# Interface replacements in a nanobody directed at a bacterial cupin domain protein

The binder covered a surface of strands and loops on a bacterial cupin domain-containing protein. The strands presented mostly hydrophobic side chains and a lysine, while an adjoining loop offered polar side chains and exposed backbone.

Target sequence: MSFENKYEVTSFNADINEFKVQAIFNDSYSKEIQILMPKGSMMQEHSAPAPIIVQVLKGEIDFIIDNKANNLKEFDCIRVKANIAHSLIAKDNSIIRLSLFKNDTFSRVCSVKIKQ

Starting binder, a 125-residue nanobody: QVQLVESGGGLVQAGGSLRLACIASGRTESIHTTAWFRQAPGKEREFVAAIDGIIEALYYGESVKGRFTISRDNAKNTVYLQMNRLKPEDTAVYFCAASRKYVVNVSNPEGFKFWGQGTQVTVSS

Predicted structure:
């Protein structure tokens, strides 16, 4: 997708017919990803090499870290440090926004605030 | 339409390190997930590690967690496997594999349609 205009308007809303992963915005400092999870679907344990924010836009999931389920409902979000293993289980048909932060500057700012 | 070539294999003493590279060519923009598998003589193919290019997820097999690191260089269309603290049990042919789709079970070789020819890694005691 070309980002030649001053701005771009789009929606993360979609019908949830099957498991789907799609990048919605992808630029030099961040990546915004739509994940469609039908009820009962799961994402096996993995980690990201950069900090992430996961927000539930619709539905309900369990976000699992260290075998502890964090139940997230519509509007709930979770912020996860780089390299922390996690898995997801959809408790209902869910639309998930995943934000990936590519820039060391953002990571340093977040780390200073969290660690200070 | 996607070709994968492994490099960086060889002979190393136990405790040593090696870095494997998987260089992709052809329609590389269609690759969703890249994985490393290995096969020792007389054994089944074993999942080692994977990286998903869309969600940027990293996956590791239990036998290599903490010792191996997978990474990607998009500019070079290359996925690396950094192997540290190598053991004789890591001796195997290492294969690079890729899928154009999100792979639900990265441990299942059937989720990957494109395969390299493999590179030999031998770890001596």
């Amino acid at each position: 997708m070309s980002f030649e205009n001053k701005y771009e308007v789009t929606s993360f809303n979609a019908d949830i017919n099957e498991f789907k992963v799609q990048a919605i915005f992808n630029d030099s400092y961040s990546k915004e990803i739509q994940i469609l999870m039908p009820k009962g679907s799961m994402m096996q344990e993995h980690s990201a090499p950069a900090p992430i924010i996961v927000q539930v836009l619709k539905g309900e999931i369990d976000f699992i870290i260290d075998n502890k389920a964090n139940n997230l409902k519509e509007f709930d979000c979770i912020r996860v440090k780089a390299n922390i293993a996690h898995s997801l289980i959809a408790k209902d048909n869910s639309i998930i926004r995943l934000s990936l932060f590519k820039n060391d500057t953002f990571s340093r700012v977040c780390s200073v605030k969290i660690k200070q | 339409q996607v070709q994968l070539v492994e490099s960086g294999g060889g002979l190393v003493q136990a405790g040593g390190s090696l870095r494997l590279a998987c260089i992709a060519s052809g329609r590389t923009e269609s690759i969703h997930t890249t994985a490393w598998f290995r096969q020792a003589p007389g054994k089944e193919r074993e999942f080692v590690a994977a990286i998903d290019g869309i969600i940027e997820a990293l996956y590791y097999g239990e036998s290599v967690k903490g010792r191996f690191t997978i990474s990607r260089d998009n500019a070079k269309n290359t996925v690396y496997l950094q192997m540290n603290r190598l053991k004789p049990e890591d001796t195997a042919v290492y294969f690079c594999a890729a899928s154009r789709k999100y792979v639900v079970n990265v441990s299942n070789p059937e989720g990957f349609k494109f395969w390299g020819q493999g590179t030999q890694v031998t770890v001596s005691s």

All structures and binding outcomes were computed, and none was measured. Numbering is sequential along each chain and follows no antibody scheme.

Most of the starting interface came from the binder's second complementarity-determining region (CDR2). Binder I54, I55 and A57 lay against target V21, L98 and H46, respectively. Target K31 formed hydrogen bonds with the backbone of G53 and I54 and a salt bridge with E56, which also touched target L100. Binder L58 paired its backbone with that of target S47 and rested on P49, while Y59 covered target Q44 and H46.

In CDR3, Y102 met target F19 and M43, and the V106 backbone hydrogen-bonded to target Q44. Framework K65 formed a salt bridge with target E45. A script chose the replacements, all in the binder, and each design was compared with its parent, the best design up to that point.

## A to G at position 57, S to E at 107, G to A at 111 and K to D at 113

In this variant, predicted recognition of the target improved over the starting design, and it became the parent. Without its methyl group, G57 only grazed target H46 and S47, but I55 gained contact with target M43 and H46, and I54 with target Q22. Glycine may have let CDR2 settle more closely. The other replacements made no persistent contact, although they made the binder more negative and may have contributed.

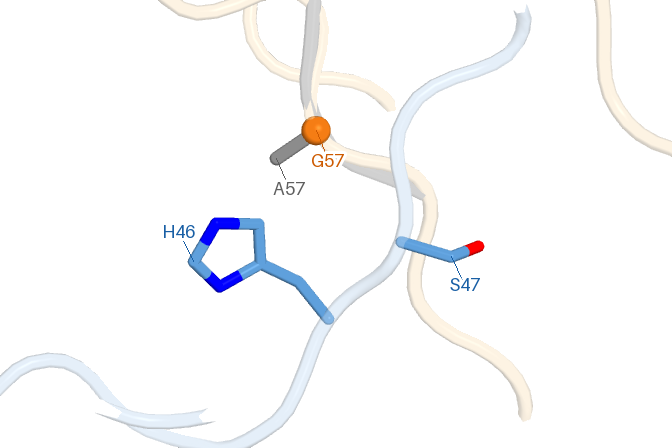
A to G at position 57 beside target H46 and S47, with the old side chain in gray, the new residue in orange and target residues in blue. Here and below, any dashes link polar atoms that lie close in one sampled model; a bond that most other predictions lack is treated as absent in the text.

## G to P at position 53, I to R at 54, Y to H at 59 and V to T at 106

With these replacements, the binder likely ranked far below the parent, which was retained. No reliable pose emerged. In the parent, I54 lay against target V21 and Q22, and the backbone at 53 and 54 bonded to target K31. Proline may have distorted that backbone, and arginine would have brought positive charge near the lysine.

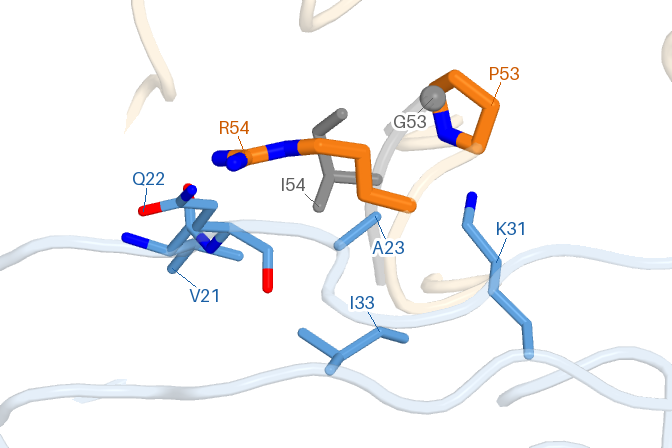
I to R at position 54 and G to P at 53, overlaid on the parent's pose near target V21, Q22 and K31.

## E to D at position 56 and V to Q at 104

This pair produced predicted binding about equivalent to the parent's and was not carried forward. The shorter D56 kept the salt bridge to target K31 and the contact with L100, and also touched P49. Q104 reached target F19, whereas valine had only brushed Q44. Binder I55 gained target I33, but both I55 and Y102 lost M43. Either acid appeared able to serve the lysine.

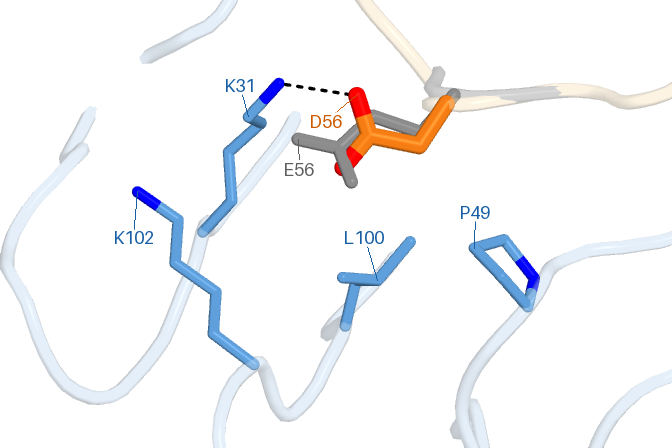
E to D at position 56, with target K31, P49, L100 and K102.

## E to G at position 56 and V to Q at 104

These replacements were predicted to destabilize the complex greatly, and the parent stood. G56 lost the salt bridge to target K31 and the contact with L100, and I54 lost target Q22. Q104 again met target F19. Because this design differed from the preceding one only at position 56, the drop traced to glycine in place of an acid, probably through the missing charge pair and perhaps a looser backbone.

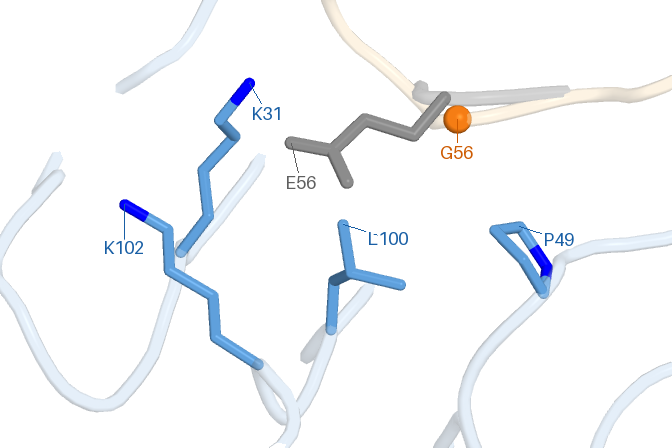
E to G at position 56, with target K31, P49, L100 and K102.

## E to R at position 56, L to R at 58, Y to M at 59 and N to F at 105

Predicted recognition was far poorer than in the parent, and the variant was discarded. It could not be placed on the target with confidence. Arginine at 56 would have turned attraction to target K31 into repulsion, although the side chains covering target P49 and Q44 to H46 changed as well.

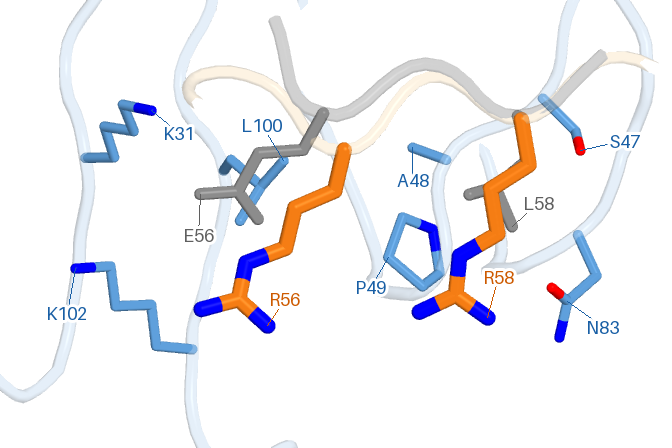
E to R at position 56 and L to R at 58, overlaid on the parent's pose near target K31, S47 and P49.

## H to D at position 32, I to V at 54, I to Y at 55 and Y to F at 59

With this set, the binder likely fell far below the parent, and it was not kept. Its binding mode was unresolved. Valine would have shortened the side chain facing target V21, while tyrosine may have crowded the space I55 occupied among target M43, H46 and L98. Neither effect was isolated.

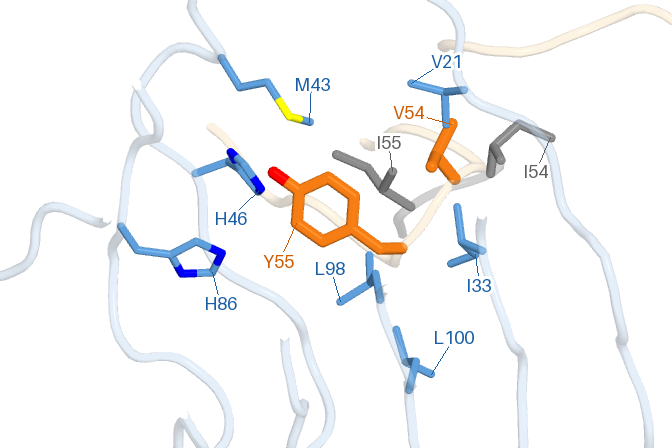
I to Y at position 55 and I to V at 54, overlaid on the parent's pose near target V21, M43, H46 and L98.

## L to F at position 58 and N to Y at 105

These replacements produced looser predicted binding than the parent's and were dropped. F58 kept the backbone hydrogen bond to target S47 and lay against A48 and P49, where leucine had lain against S47 and P49. Y105, like the asparagine, scarcely reached target Q44. Binder V104 gained target F19, and E107 hydrogen-bonded to target Q44, so the contacts did not explain the decline.

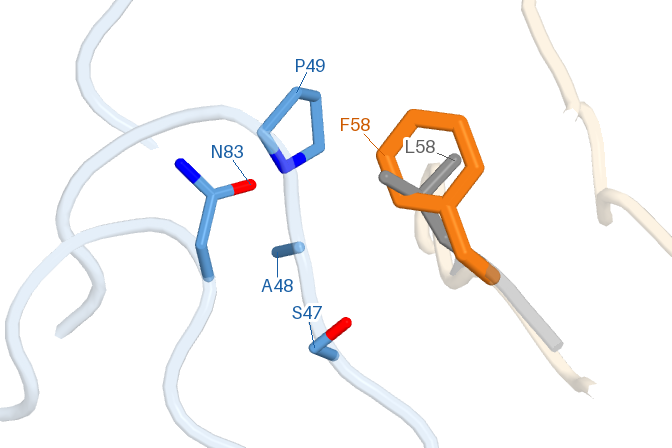
L to F at position 58, with target S47, A48, P49 and N83.

## G to D at position 53, I to V at 54, Y to N at 59 and N to T at 105

The computed outcome was a much less stable complex, so the parent remained. No dependable pose was found. Smaller side chains at 54 and 59 may have left target V21 and the Q44 to H46 stretch less well covered, and aspartate may have altered the backbone that engaged target K31.

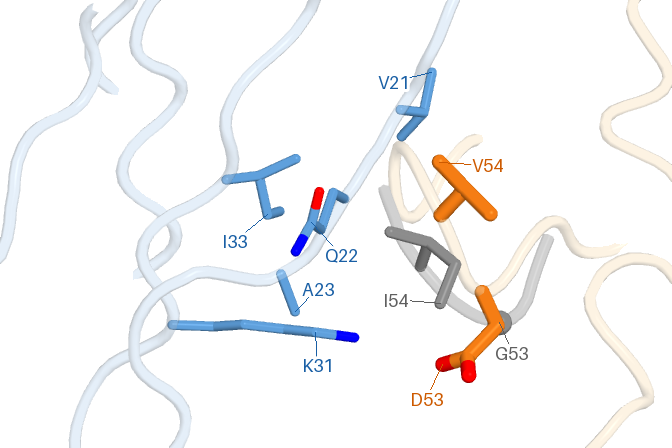
I to V at position 54 and G to D at 53, overlaid on the parent's pose near target V21, Q22 and K31.

## H to L at position 32 and I to Q at 54

In this variant, modelled recognition was far poorer than in the parent, and neither replacement was kept. Its placement was uncertain. In the parent, H32 of CDR1 only skimmed target V21, whereas I54 sat against V21 and Q22. A polar amide at the largely hydrophobic contact of position 54 was therefore the likelier cause.

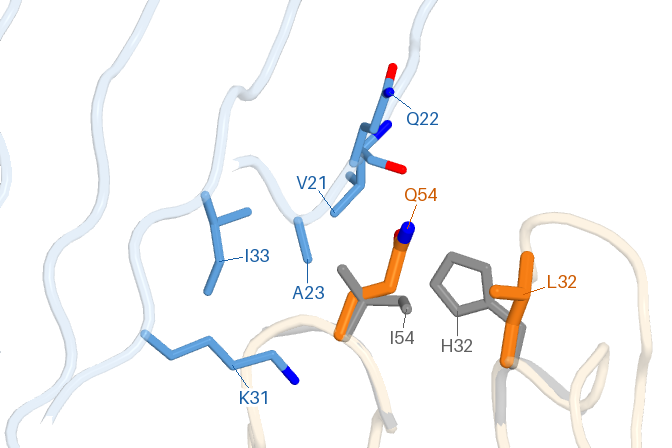
I to Q at position 54 and H to L at 32, overlaid on the parent's pose near target V21, Q22 and I33.

## I to M at position 55 and V to Q at 106

With this pair, the binder likely ranked far below the parent and was set aside. M55 touched target V21, I33, I35 and M43 but gave up H46 and L98. Q106 lost the backbone hydrogen bond to target Q44, and Y102 lost target M43. The flexible methionine's new hydrophobic contacts apparently did not compensate, although either replacement could have been responsible.

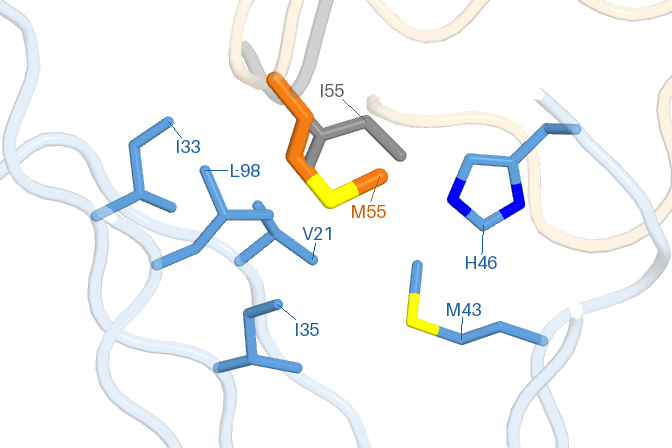
I to M at position 55, with target V21, I33, I35, M43, H46 and L98.

## H to E at position 32 and Y to F at 102

These replacements produced tighter predicted binding, and the design became the parent. F102 kept target F19 and V21 but no longer reached M43, and E32 had no lasting contact. Binder V104 gained target F19, while I55 lost target M43 and Y59 lost target E45. A ring without a hydroxyl may have suited this nonpolar patch better, but its effect could not be separated from the added charge at 32.

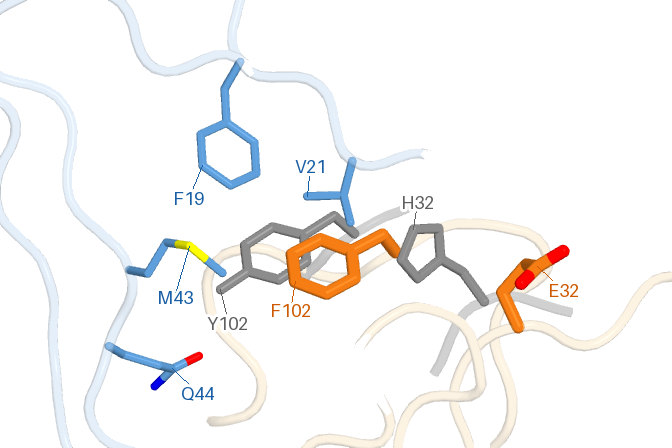
Y to F at position 102 and H to E at 32, with target F19, V21, M43 and Q44.

## I to F at position 54, Y to I at 59, F to V at 102 and V to I at 104

This set was predicted to destabilize the complex severely and was rejected. The model gave no trustworthy pose. All the new side chains were hydrophobic, which suggested that shape mattered too: the rings facing target H46 and F19 were removed, and a ring was added where isoleucine had fitted against target V21.

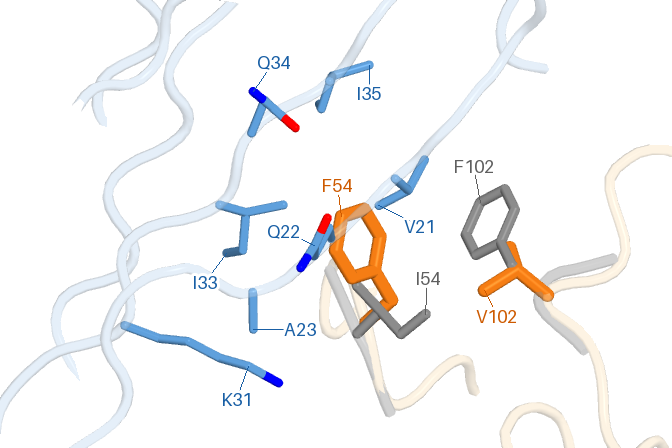
I to F at position 54 and F to V at 102, overlaid on the parent's pose near target V21, K31 and I33.

## G to K at position 53 and V to Q at 104

In this variant, predicted recognition improved over the parent, and both replacements were carried forward. K53 preserved the backbone hydrogen bond to target K31, Q104 lay against target F19 as valine had, and I55 gained target I33. Glutamine at 104 had earlier brought no gain alongside D56, which hinted at a role for K53. The parent had since changed, however, and the contacts left the cause open.

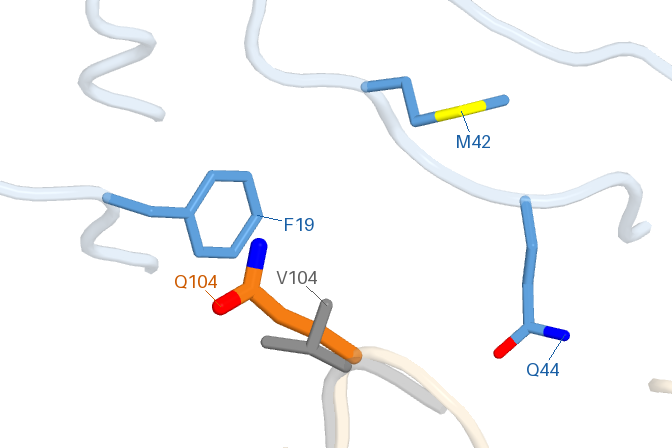
V to Q at position 104, with target F19, M42 and Q44.

## D to A at position 52 and E to D at 56

With these replacements, the binder likely ranked alongside the parent, which stayed in place. Position 52 had no persistent target contact before or after. D56 maintained the salt bridge to target K31 and the contact with L100, although I55 lost target I33. Charge again seemed more important than length at position 56.

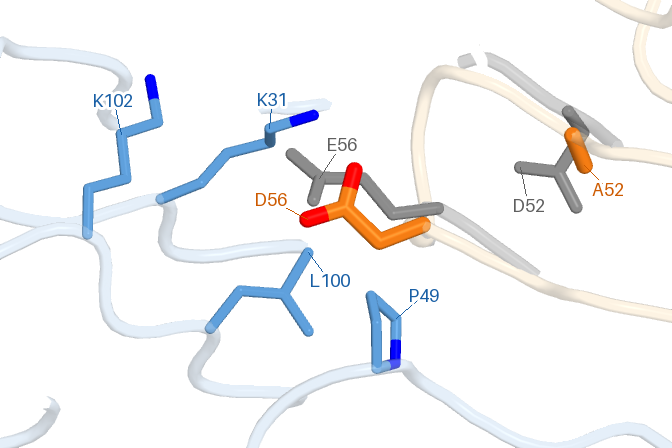
E to D at position 56 and D to A at 52, with target K31, P49, L100 and K102.

## L to S at position 58 and Q to L at 104

This pair produced far looser predicted binding than the parent's and was not adopted. No convincing pose was obtained. Serine could in principle have kept the backbone bond to target S47 but offered little nonpolar surface to P49. An effect of leucine beside target F19 could not be excluded.

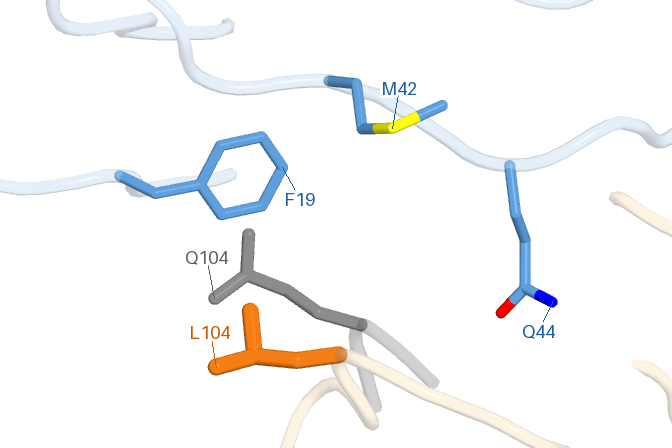
Q to L at position 104, overlaid on the parent's pose near target F19, M42 and Q44.

## I to L at position 55 and Y to D at 59

The expected outcome was a greatly destabilized complex, and the parent was retained. The variant had no well-defined pose. Aspartate removed the ring covering target Q44 and H46 and would have put negative charge near target E45. Leucine, branched differently from isoleucine, may also have fitted less well among target I33, H46 and L98.

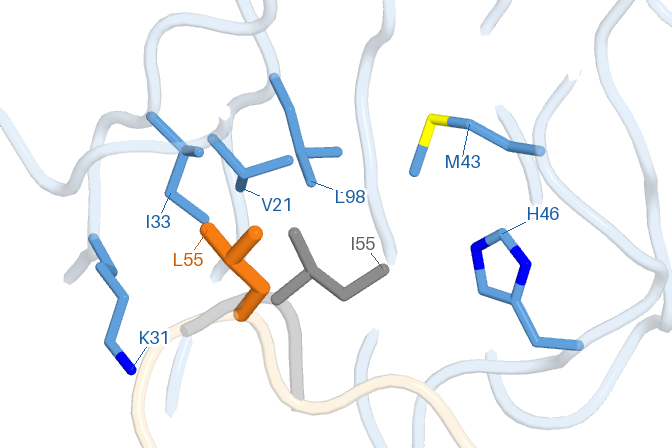
I to L at position 55, overlaid on the parent's pose near target I33, H46 and L98.

## I to Y at position 55 and E to L at 56

Computed recognition was far poorer than in the parent, and the variant was dropped. Y55 left target I33, kept H46 and L98, reached M43 and A48, and hydrogen-bonded to H46 and H86. Q104 gained a hydrogen bond to the backbone of target M42. L56 touched target P49 and L100 but could not form the K31 salt bridge, and L58 lost target P49. The missing charge pair plausibly outweighed the new bonds, though tyrosine may have carried its own cost.

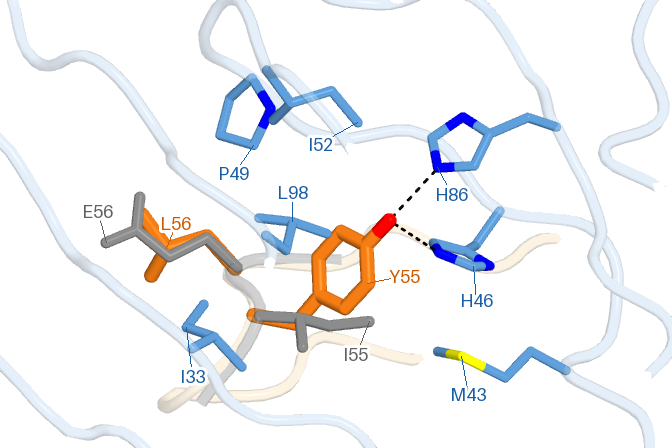
I to Y at position 55 and E to L at 56, with target M43, H46, P49, H86 and L98.

## I to S at position 55, G to Q at 57, V to I at 103 and N to G at 105

With this set, the binder likely ranked far below the parent, and it was not kept. Its position on the target could not be established. Serine probably left the space by target I33 and L98 underfilled, and glutamine may have crowded target H46 and S47. Binder positions 103 and 105 had made only glancing contact with target Q44.

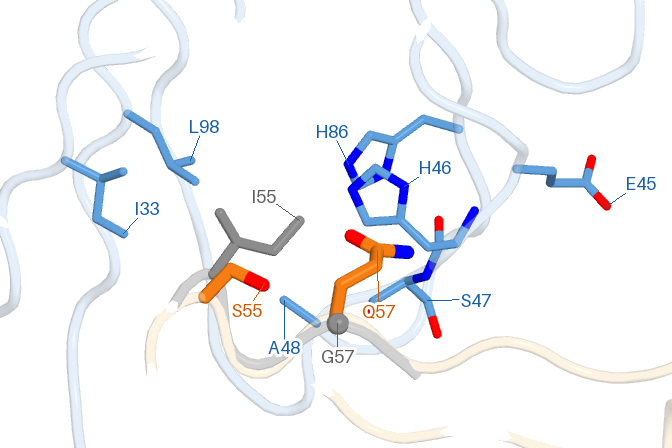
I to S at position 55 and G to Q at 57, overlaid on the parent's pose near target I33, H46, S47 and L98.

## The accumulated replacements

The best design overall was the one that introduced G to K at position 53 and V to Q at 104. It also inherited E32, G57, F102, E107, A111 and D113. Its predicted binding was far better than that of the starting design, and its interface was modelled with confidence.

Final sequence: QVQLVESGGGLVQAGGSLRLACIASGRTESIETTAWFRQAPGKEREFVAAIDKIIEGLYYGESVKGRFTISRDNAKNTVYLQMNRLKPEDTAVYFCAASRKFVQNVENPEAFDFWGQGTQVTVSS

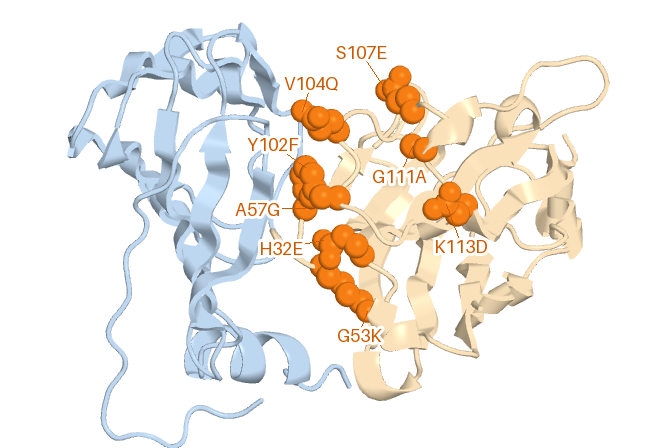
The final complex, with the target in pale blue, the binder in pale orange and the side chains that differ from the start as orange spheres.

## What the predictions favored against this target

The predictions favored an interface carried by CDR2. The clearest preference was for an acid at binder position 56, opposite target K31: E and D performed about equally, whereas designs with G, R or L fell sharply. The best designs also kept isoleucine at 54 and 55 against the hydrophobic strands, leucine at 58 on target P49, and tyrosine at 59 over target Q44 and H46. Backbone hydrogen bonds to target K31, S47 and Q44, and the salt bridge from binder K65 to target E45, completed the core.

Predicted gains came in designs that left this core intact. They included glycine at 57, lysine at 53, and phenylalanine at 102 with glutamine at 104 beside target F19. The predictions argued against removing the acid at 56, making 54, 55 or 58 polar or bulkier, or replacing Y59 or V106, and extra contacts alone did not signal a better design. Because every design combined replacements, the preferences outside position 56 remained inferences from groups of changes.